# Tuning a minibinder against an L7Ae-like protein

The starting design is an 86-residue minibinder that rests its β-strands against a largely helical face of its target, a ribosomal protein L7Ae-like protein from Bacillales.

Target: MSYEKVKQAKHLSIGLKQTLKAIEQNLAQEIIIAKDADKRLTSKVIQFGAEKNLIVTYVDSMKQLGKASGIEVGAAAVAILKD

Starting design: EAFLDDPAFVRRNRDRILALGKAAYAERFGRVSEDDVTDESVDLEAGIIFAEARVRSRGKRYQATAEFVREGDTLVLLHVFAVRLN

This is the structural model for those sequences.
């Protein structure tokens, strides 16, 4: 379900740094977080997203999240952007 | 606890952070010549330190990233990876 949402999203920010920037700039509507990423990284994204009252969705694999996003490496987080 | 959006720490420690990132990259992907590393940067976002560079290896180019958190005066490496550019 959540991997398909990522595959079908029109606009993504892919990766931890780009997701955090999208949150800061109020461009994100939803954050997808991989549960197998380092907890110290994911907790910071969750905290930052919660401050902005964003939808936060979890998936189980960085590898699958990266693949769904169209990149060759794993992704700890992606942001689905507002239209 | 240090909540740790301190850009001055990053500025004071830029060379140290880049050196640690290079060491982490080399441990995972093998050593590269200094001439094959360009466009180094260090950024701080939401308490996470991003050390980045472009790396040339065997005719291919990569964007390499090392991700750290700060614990006091200690830098803790949490992830190192590279994305192929060409």
């Amino acid at each position: 379900m959540s991997y398909e949402k990522v595959k079908q999203a029109k606009h993504l920010s892919i990766g931890l740094k780009q997701t955090l920037k999208a949150i800061e700039q109020n461009l994100a509507q939803e954050i997808i977080i991989a549960k197998d990423a380092d907890k110290r990284l994911t907790s910071k994204v969750i905290q930052f997203g919660a401050e902005k009252n964003l939808i936060v969705t979890y998936v189980d694999s960085m590898k699958q999240l990266g693949k769904a996003s169209g990149i060759e490496v794993g992704a700890a987080a992606v942001a689905i952007l507002k239209d | 606890e240090a909540f740790l959006d301190d850009p001055a720490f990053v500025r004071r420690n830029r060379d140290r952070i880049l050196a640690l990132g290079k060491a982490a990259y080399a441990e995972r992907f093998g050593r590269v010549s200094e001439d094959d590393v360009t466009d180094e940067s260090v950024d701080l976002e939401a308490g996470i330190i991003f050390a980045e560079a472009r790396v040339r290896s065997r005719g291919k180019r990569y964007q390499a990233t090392a991700e750290f958190v700060r614990e006091g005066d200690t830098l803790v490496l949490l992830h190192v990876f590279a994305v192929r550019l060409n």

The binder's Ala46, Ile48, Phe50 and Leu78 cover a hydrophobic patch formed by the target's Leu16, Leu20, Leu41 and Phe48. Binder Asp43 and Glu52 form salt bridges with target Lys17, and binder Glu71 with target Arg40.

All structures and outcomes here are computed predictions, untested by experiment. Each variant is made from, and compared with, the best design so far, called the template. Mutations are always in the binder.

## 1. E71Y, F81W and V83I

Problem: Glu71, on strand 3, pairs with target Arg40. On strand 4, Phe81 grazes target Val73 and Val83 packs against it. Where is the E71Y, F81W, V83I variant predicted to land relative to the template?

Solution: Below it, with no reliable pose. Losing the salt bridge or crowding Val73 could be responsible, but the mutations cannot be judged separately.

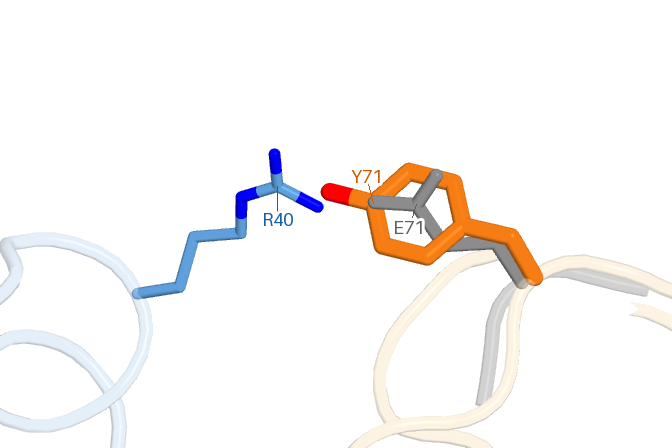
E71Y near target Arg40, overlaid on the template's pose, with the old side chain gray, the new one orange and target residues blue. Here and below, any dashes link polar atoms that lie close in one sampled model; the text goes by what most predictions agree on, which may be fewer bonds.

## 2. E71G

Problem: Glu71, the partner of target Arg40, now changes alone. What is the predicted effect of E71G on binding?

Solution: Negative. The variant cannot be placed with confidence. Glycine, like tyrosine, has no charge to offer Arg40, which suggests the salt bridge matters, though glycine may also loosen the strand.

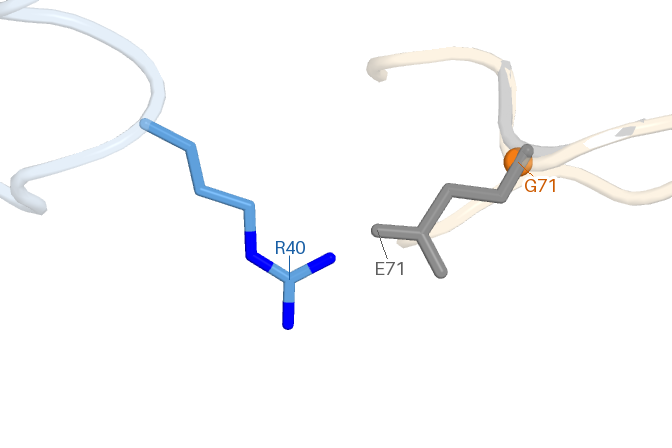
E71G near target Arg40, overlaid on the template's pose.

## 3. F50L

Problem: Phe50, on strand 2, lies against target Leu16 and Lys17. Does F50L reduce the predicted affinity?

Solution: No, it seems about steady, and the template stays. Leucine may preserve enough hydrophobic contact, but the pose is too uncertain to confirm that.

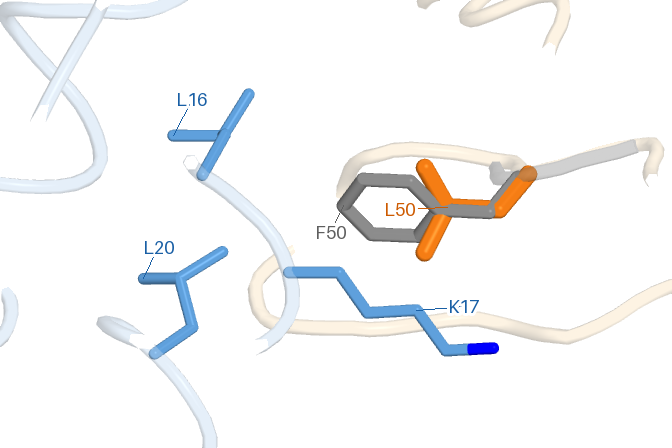
F50L near target Leu16, Lys17 and Leu20, overlaid on the template's pose.

## 4. E67K

Problem: Glu67, on strand 3, touches target Leu16. Up, down or flat: predicted binding after E67K?

Solution: Down, and no dependable pose emerges. Reversing the charge probably suits this face poorly, since the target already carries positive residues such as Lys17 and Arg40.

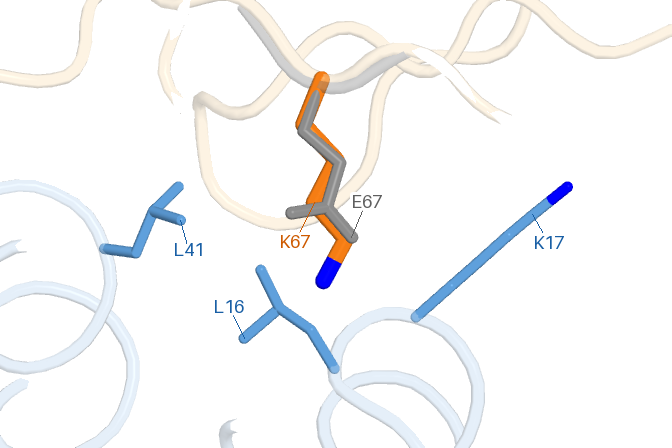
E67K near target Leu16, Lys17 and Leu41, overlaid on the template's pose.

## 5. E45F

Problem: Glu45, on strand 1, rests on target Leu20, close to target Glu24. Does E45F improve predicted binding?

Solution: Yes, and E45F enters the template. Phe45 spreads over the target's Leu20, Lys21 and Glu24, while binder His79 gains contact with target Met62. The mutation likely both removes repulsion between like charges and covers the helix with a broad nonpolar ring.

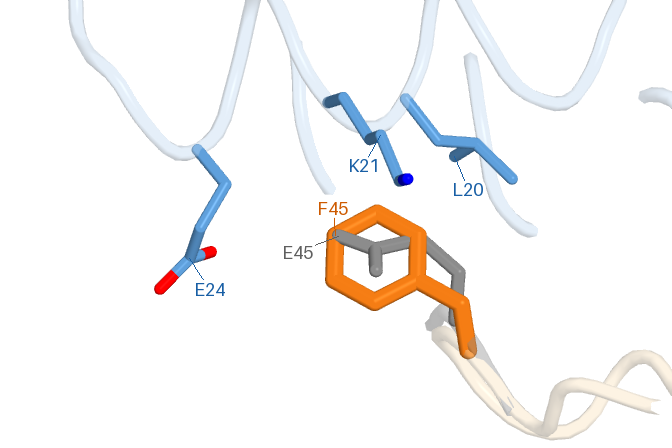
E45F beside target Leu20, Lys21 and Glu24.

## 6. E52D

Problem: Glu52, on strand 2, forms a salt bridge with target Lys17. Where is the E52D variant predicted to land relative to the template?

Solution: On par, so Glu52 stays. Aspartate is shorter by one carbon but still makes the bridge, suggesting that this site tolerates either length of acid.

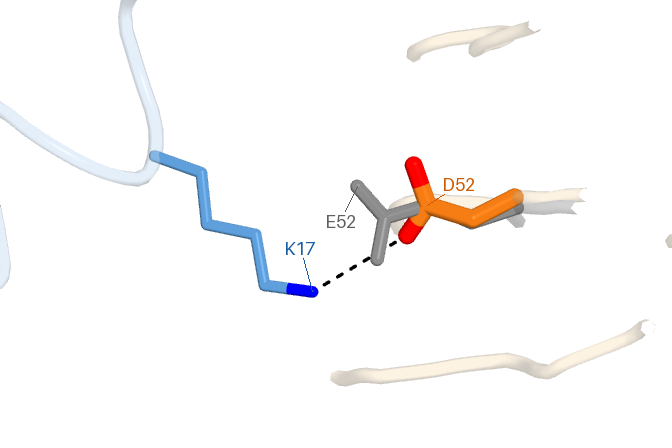
E52D beside target Lys17.

## 7. F81I

Problem: Phe81, on strand 4, only brushes target Val73. What is the predicted effect of F81I on binding?

Solution: Strongly positive, and the variant becomes the template. Ile81 packs against the target's Ile71 and Val73. Elsewhere, binder His79 forms a hydrogen bond to the backbone of target Gly74, Phe29 reaches target Val73 and Glu52 packs against target Lys17, although Ala46 leaves target Leu20. A compact, branched side chain apparently lets the sheet settle against this target loop better than the ring does.

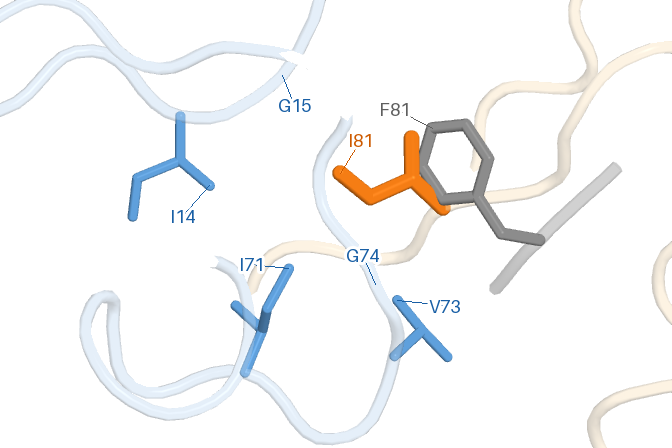
F81I beside target Ile14, Gly15, Ile71, Val73 and Gly74.

## 8. A46V

Problem: Ala46, in a loop, touches target Lys44 and Phe48. Does A46V reduce the predicted affinity?

Solution: No, it seems steady, and the template is unchanged. Valine meets the same residues, so its extra bulk appears to fit without adding much.

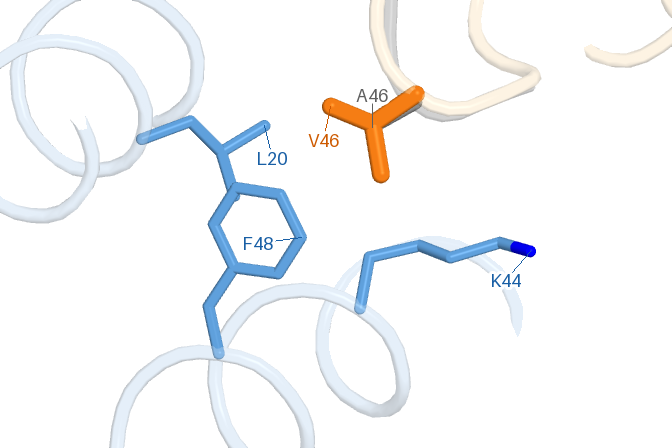
A46V beside target Leu20, Lys44 and Phe48.

## 9. F50N

Problem: Phe50 still covers target Leu16 and Lys17. Up, down or flat: predicted binding after F50N?

Solution: Far down, with no trustworthy pose. Since leucine is roughly tolerated here, the likely trouble is polarity: a small amide is a poor partner for Leu16 and the hydrocarbon stem of Lys17.

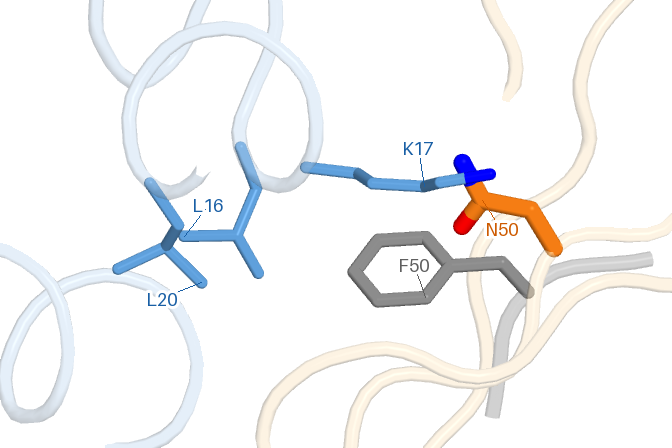
F50N near target Leu16, Lys17 and Leu20.

## 10. H79M

Problem: His79, on strand 4, packs against target Met62 and Gly74 and hydrogen-bonds to the Gly74 backbone. Does H79M improve predicted binding?

Solution: No, it makes it worse. Met79 keeps both neighbors and adds the target's Leu41 and Ala75, but the hydrogen bond is gone. The wider nonpolar contact evidently does not make up for that loss.

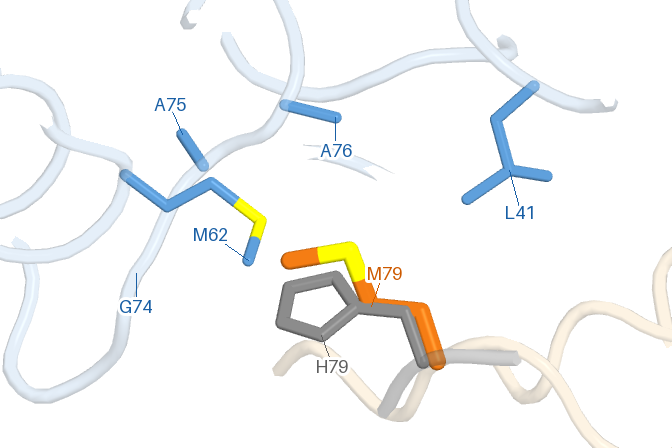
H79M beside target Leu41, Met62, Gly74, Ala75 and Ala76.

## 11. F50W

Problem: Tryptophan replaces Phe50 over target Leu16 and Lys17. Where is the F50W variant predicted to land relative to the template?

Solution: Far below it. Trp50 keeps those contacts and reaches target Leu20, but its neighbors lose packing: Asp43 with target Lys17, Phe45 with target Phe48, and Ile48 with target Leu16. The larger ring probably props the surfaces apart. Alongside leucine and asparagine, this points to a site for a hydrophobic residue no bigger than phenylalanine.

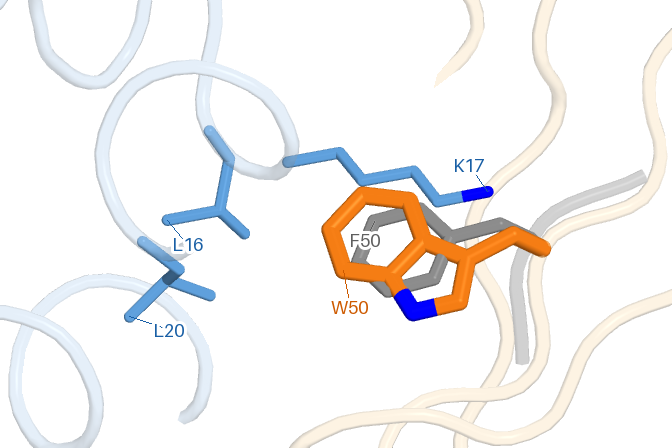
F50W beside target Leu16, Lys17 and Leu20.

## 12. L78W

Problem: Leu78, on strand 4, sits against the target's Asp38, Arg40 and Leu41. What is the predicted effect of L78W on binding?

Solution: Strongly negative. The variant has no convincing pose, so the cause is uncertain, but tryptophan may be too bulky for the space leucine fills.

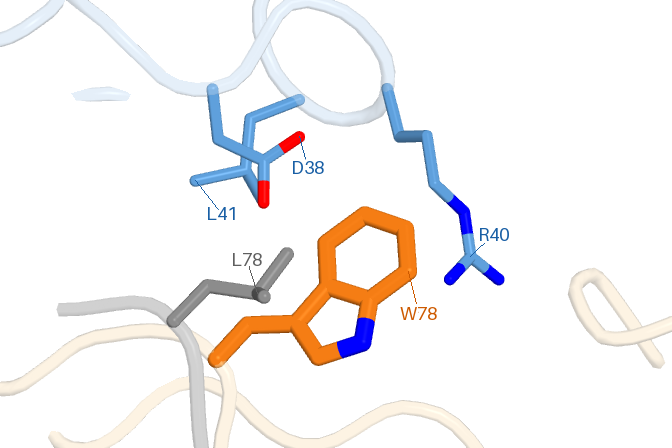
L78W near target Asp38, Arg40 and Leu41.

## 13. R28L

Problem: Arg28, on helix 1, makes only glancing contact with target Val73 and Gly74. Does R28L reduce the predicted affinity?

Solution: No, affinity seems to increase, and R28L is carried forward. Leu28 packs on target Val73 as binder Phe29 lets go of it, and Ile81 gains target Ala75. A nonpolar side chain plausibly suits this valine better than a long, charged one.

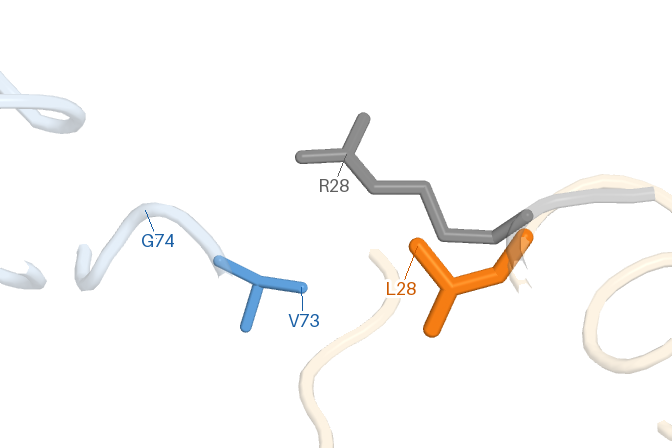
R28L beside target Val73 and Gly74.

## 14. A46V, E67D and R70Q

Problem: Ala46, in its loop, now touches target Phe48. On strand 3, Glu67 touches target Leu16, while Arg70 has no lasting target contact. Up, down or flat: predicted binding after A46V, E67D and R70Q?

Solution: Up, and all three join the template. Val46 adds target Leu20, Asp67 adds target Leu41 while keeping its negative charge, and Gln70 still has no steady partner. Binder Phe3 gains the target's Gln47 and Phe48, while His79 loses target Met62. Broader packing may explain the gain, but no single mutation can claim it, and A46V alone is neutral on an earlier template.

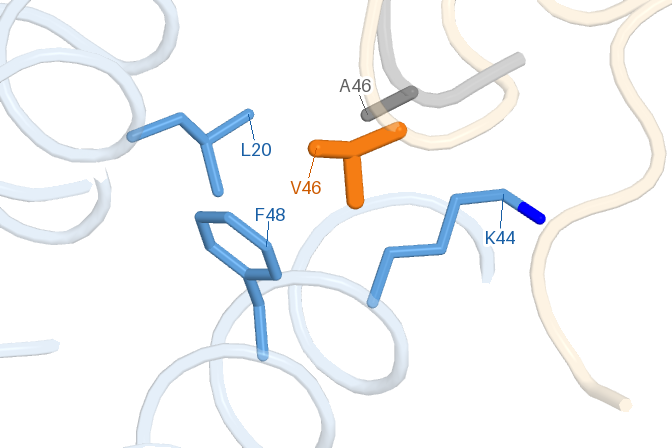
A46V beside target Leu20, Lys44 and Phe48.

## 15. A2S, F45L and L78A

Problem: Ala2, in a loop, grazes target Gln47. Phe45 covers the target's Leu20, Lys21, Glu24 and Phe48, and Leu78 meets its Asp38, Arg40 and Leu41. Do A2S, F45L and L78A together improve predicted binding?

Solution: No, they make it much worse, and the pose becomes unreliable. Shrinking two well-packed hydrophobic residues is a plausible cause, though the share of each mutation is unknown.

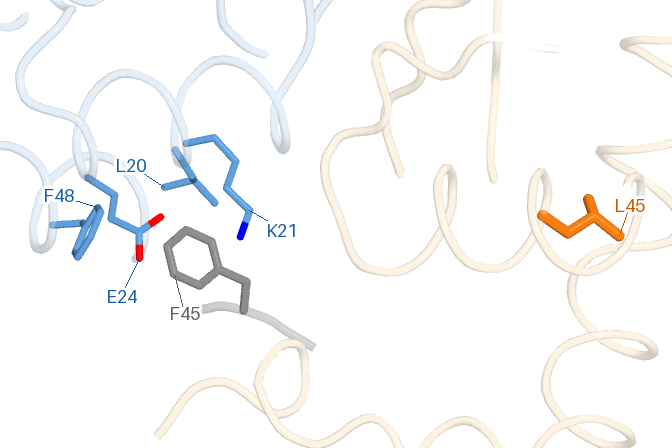
F45L near target Leu20, Lys21, Glu24 and Phe48, overlaid on the template's pose.

## 16. G47R

Problem: Gly47, in the loop before strand 2, lightly touches target Lys44. Where is the G47R variant predicted to land relative to the template?

Solution: Far below it, with no well-defined pose. Arginine may be repelled by the target's lysines, or the loop may need a backbone shape that glycine adopts most easily.

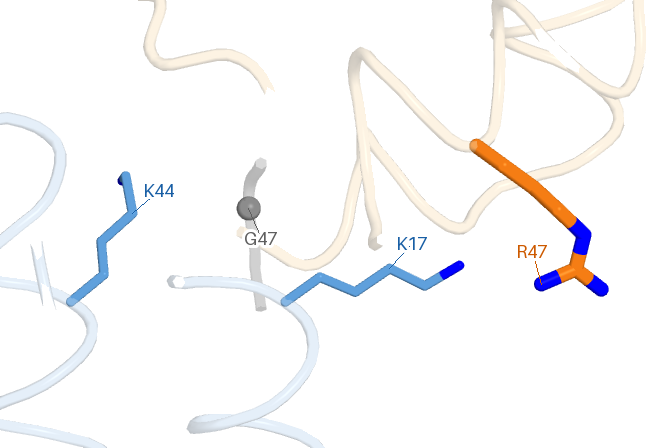
G47R near target Lys17 and Lys44, overlaid on the template's pose.

## The resulting design

The best design overall is variant 14, carrying R28L, E45F, A46V, E67D, R70Q and F81I. Its modelled interface is confident, and it is predicted to bind far better than the starting design.

Final design: EAFLDDPAFVRRNRDRILALGKAAYAELFGRVSEDDVTDESVDLFVGIIFAEARVRSRGKRYQATADFVQEGDTLVLLHVIAVRLN

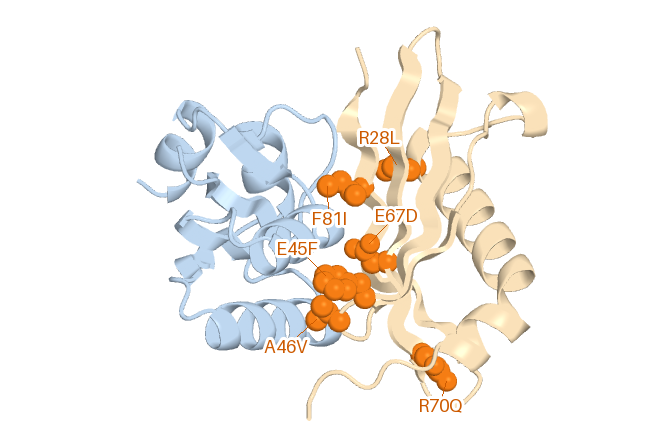
The whole final complex, with the target pale blue, the binder pale orange and side chains that differ from the start as orange spheres.

## What this target wants

The predictions favor closely fitted hydrophobic residues over the target's helices. Binder Phe45, Val46, Ile48, Phe50 and Leu78 cover the patch of Leu16, Leu20, Leu41 and Phe48, with binder Phe3 at its edge. Against the target loop from Ile71 to Ala75, they favor aliphatic side chains: Leu28 meets target Val73, Ile81 meets target Ile14, Ile71 and Ala75, and Val83 meets target Ile71.

Around this packing, they favor specific polar partners. Binder Asp43 and either acid at 52 pair with target Lys17, Glu71 pairs with target Arg40, and His79 hydrogen-bonds to the backbone of target Gly74. An acid also suits binder position 67.

They disfavor tryptophan at binder positions 50 and 78, a small polar residue at 50, an acid at 45 beside target Glu24, and positive charge at 47 or 67. They also argue against giving up the salt bridge at 71 or trading the hydrogen bond at 79 for extra nonpolar contact.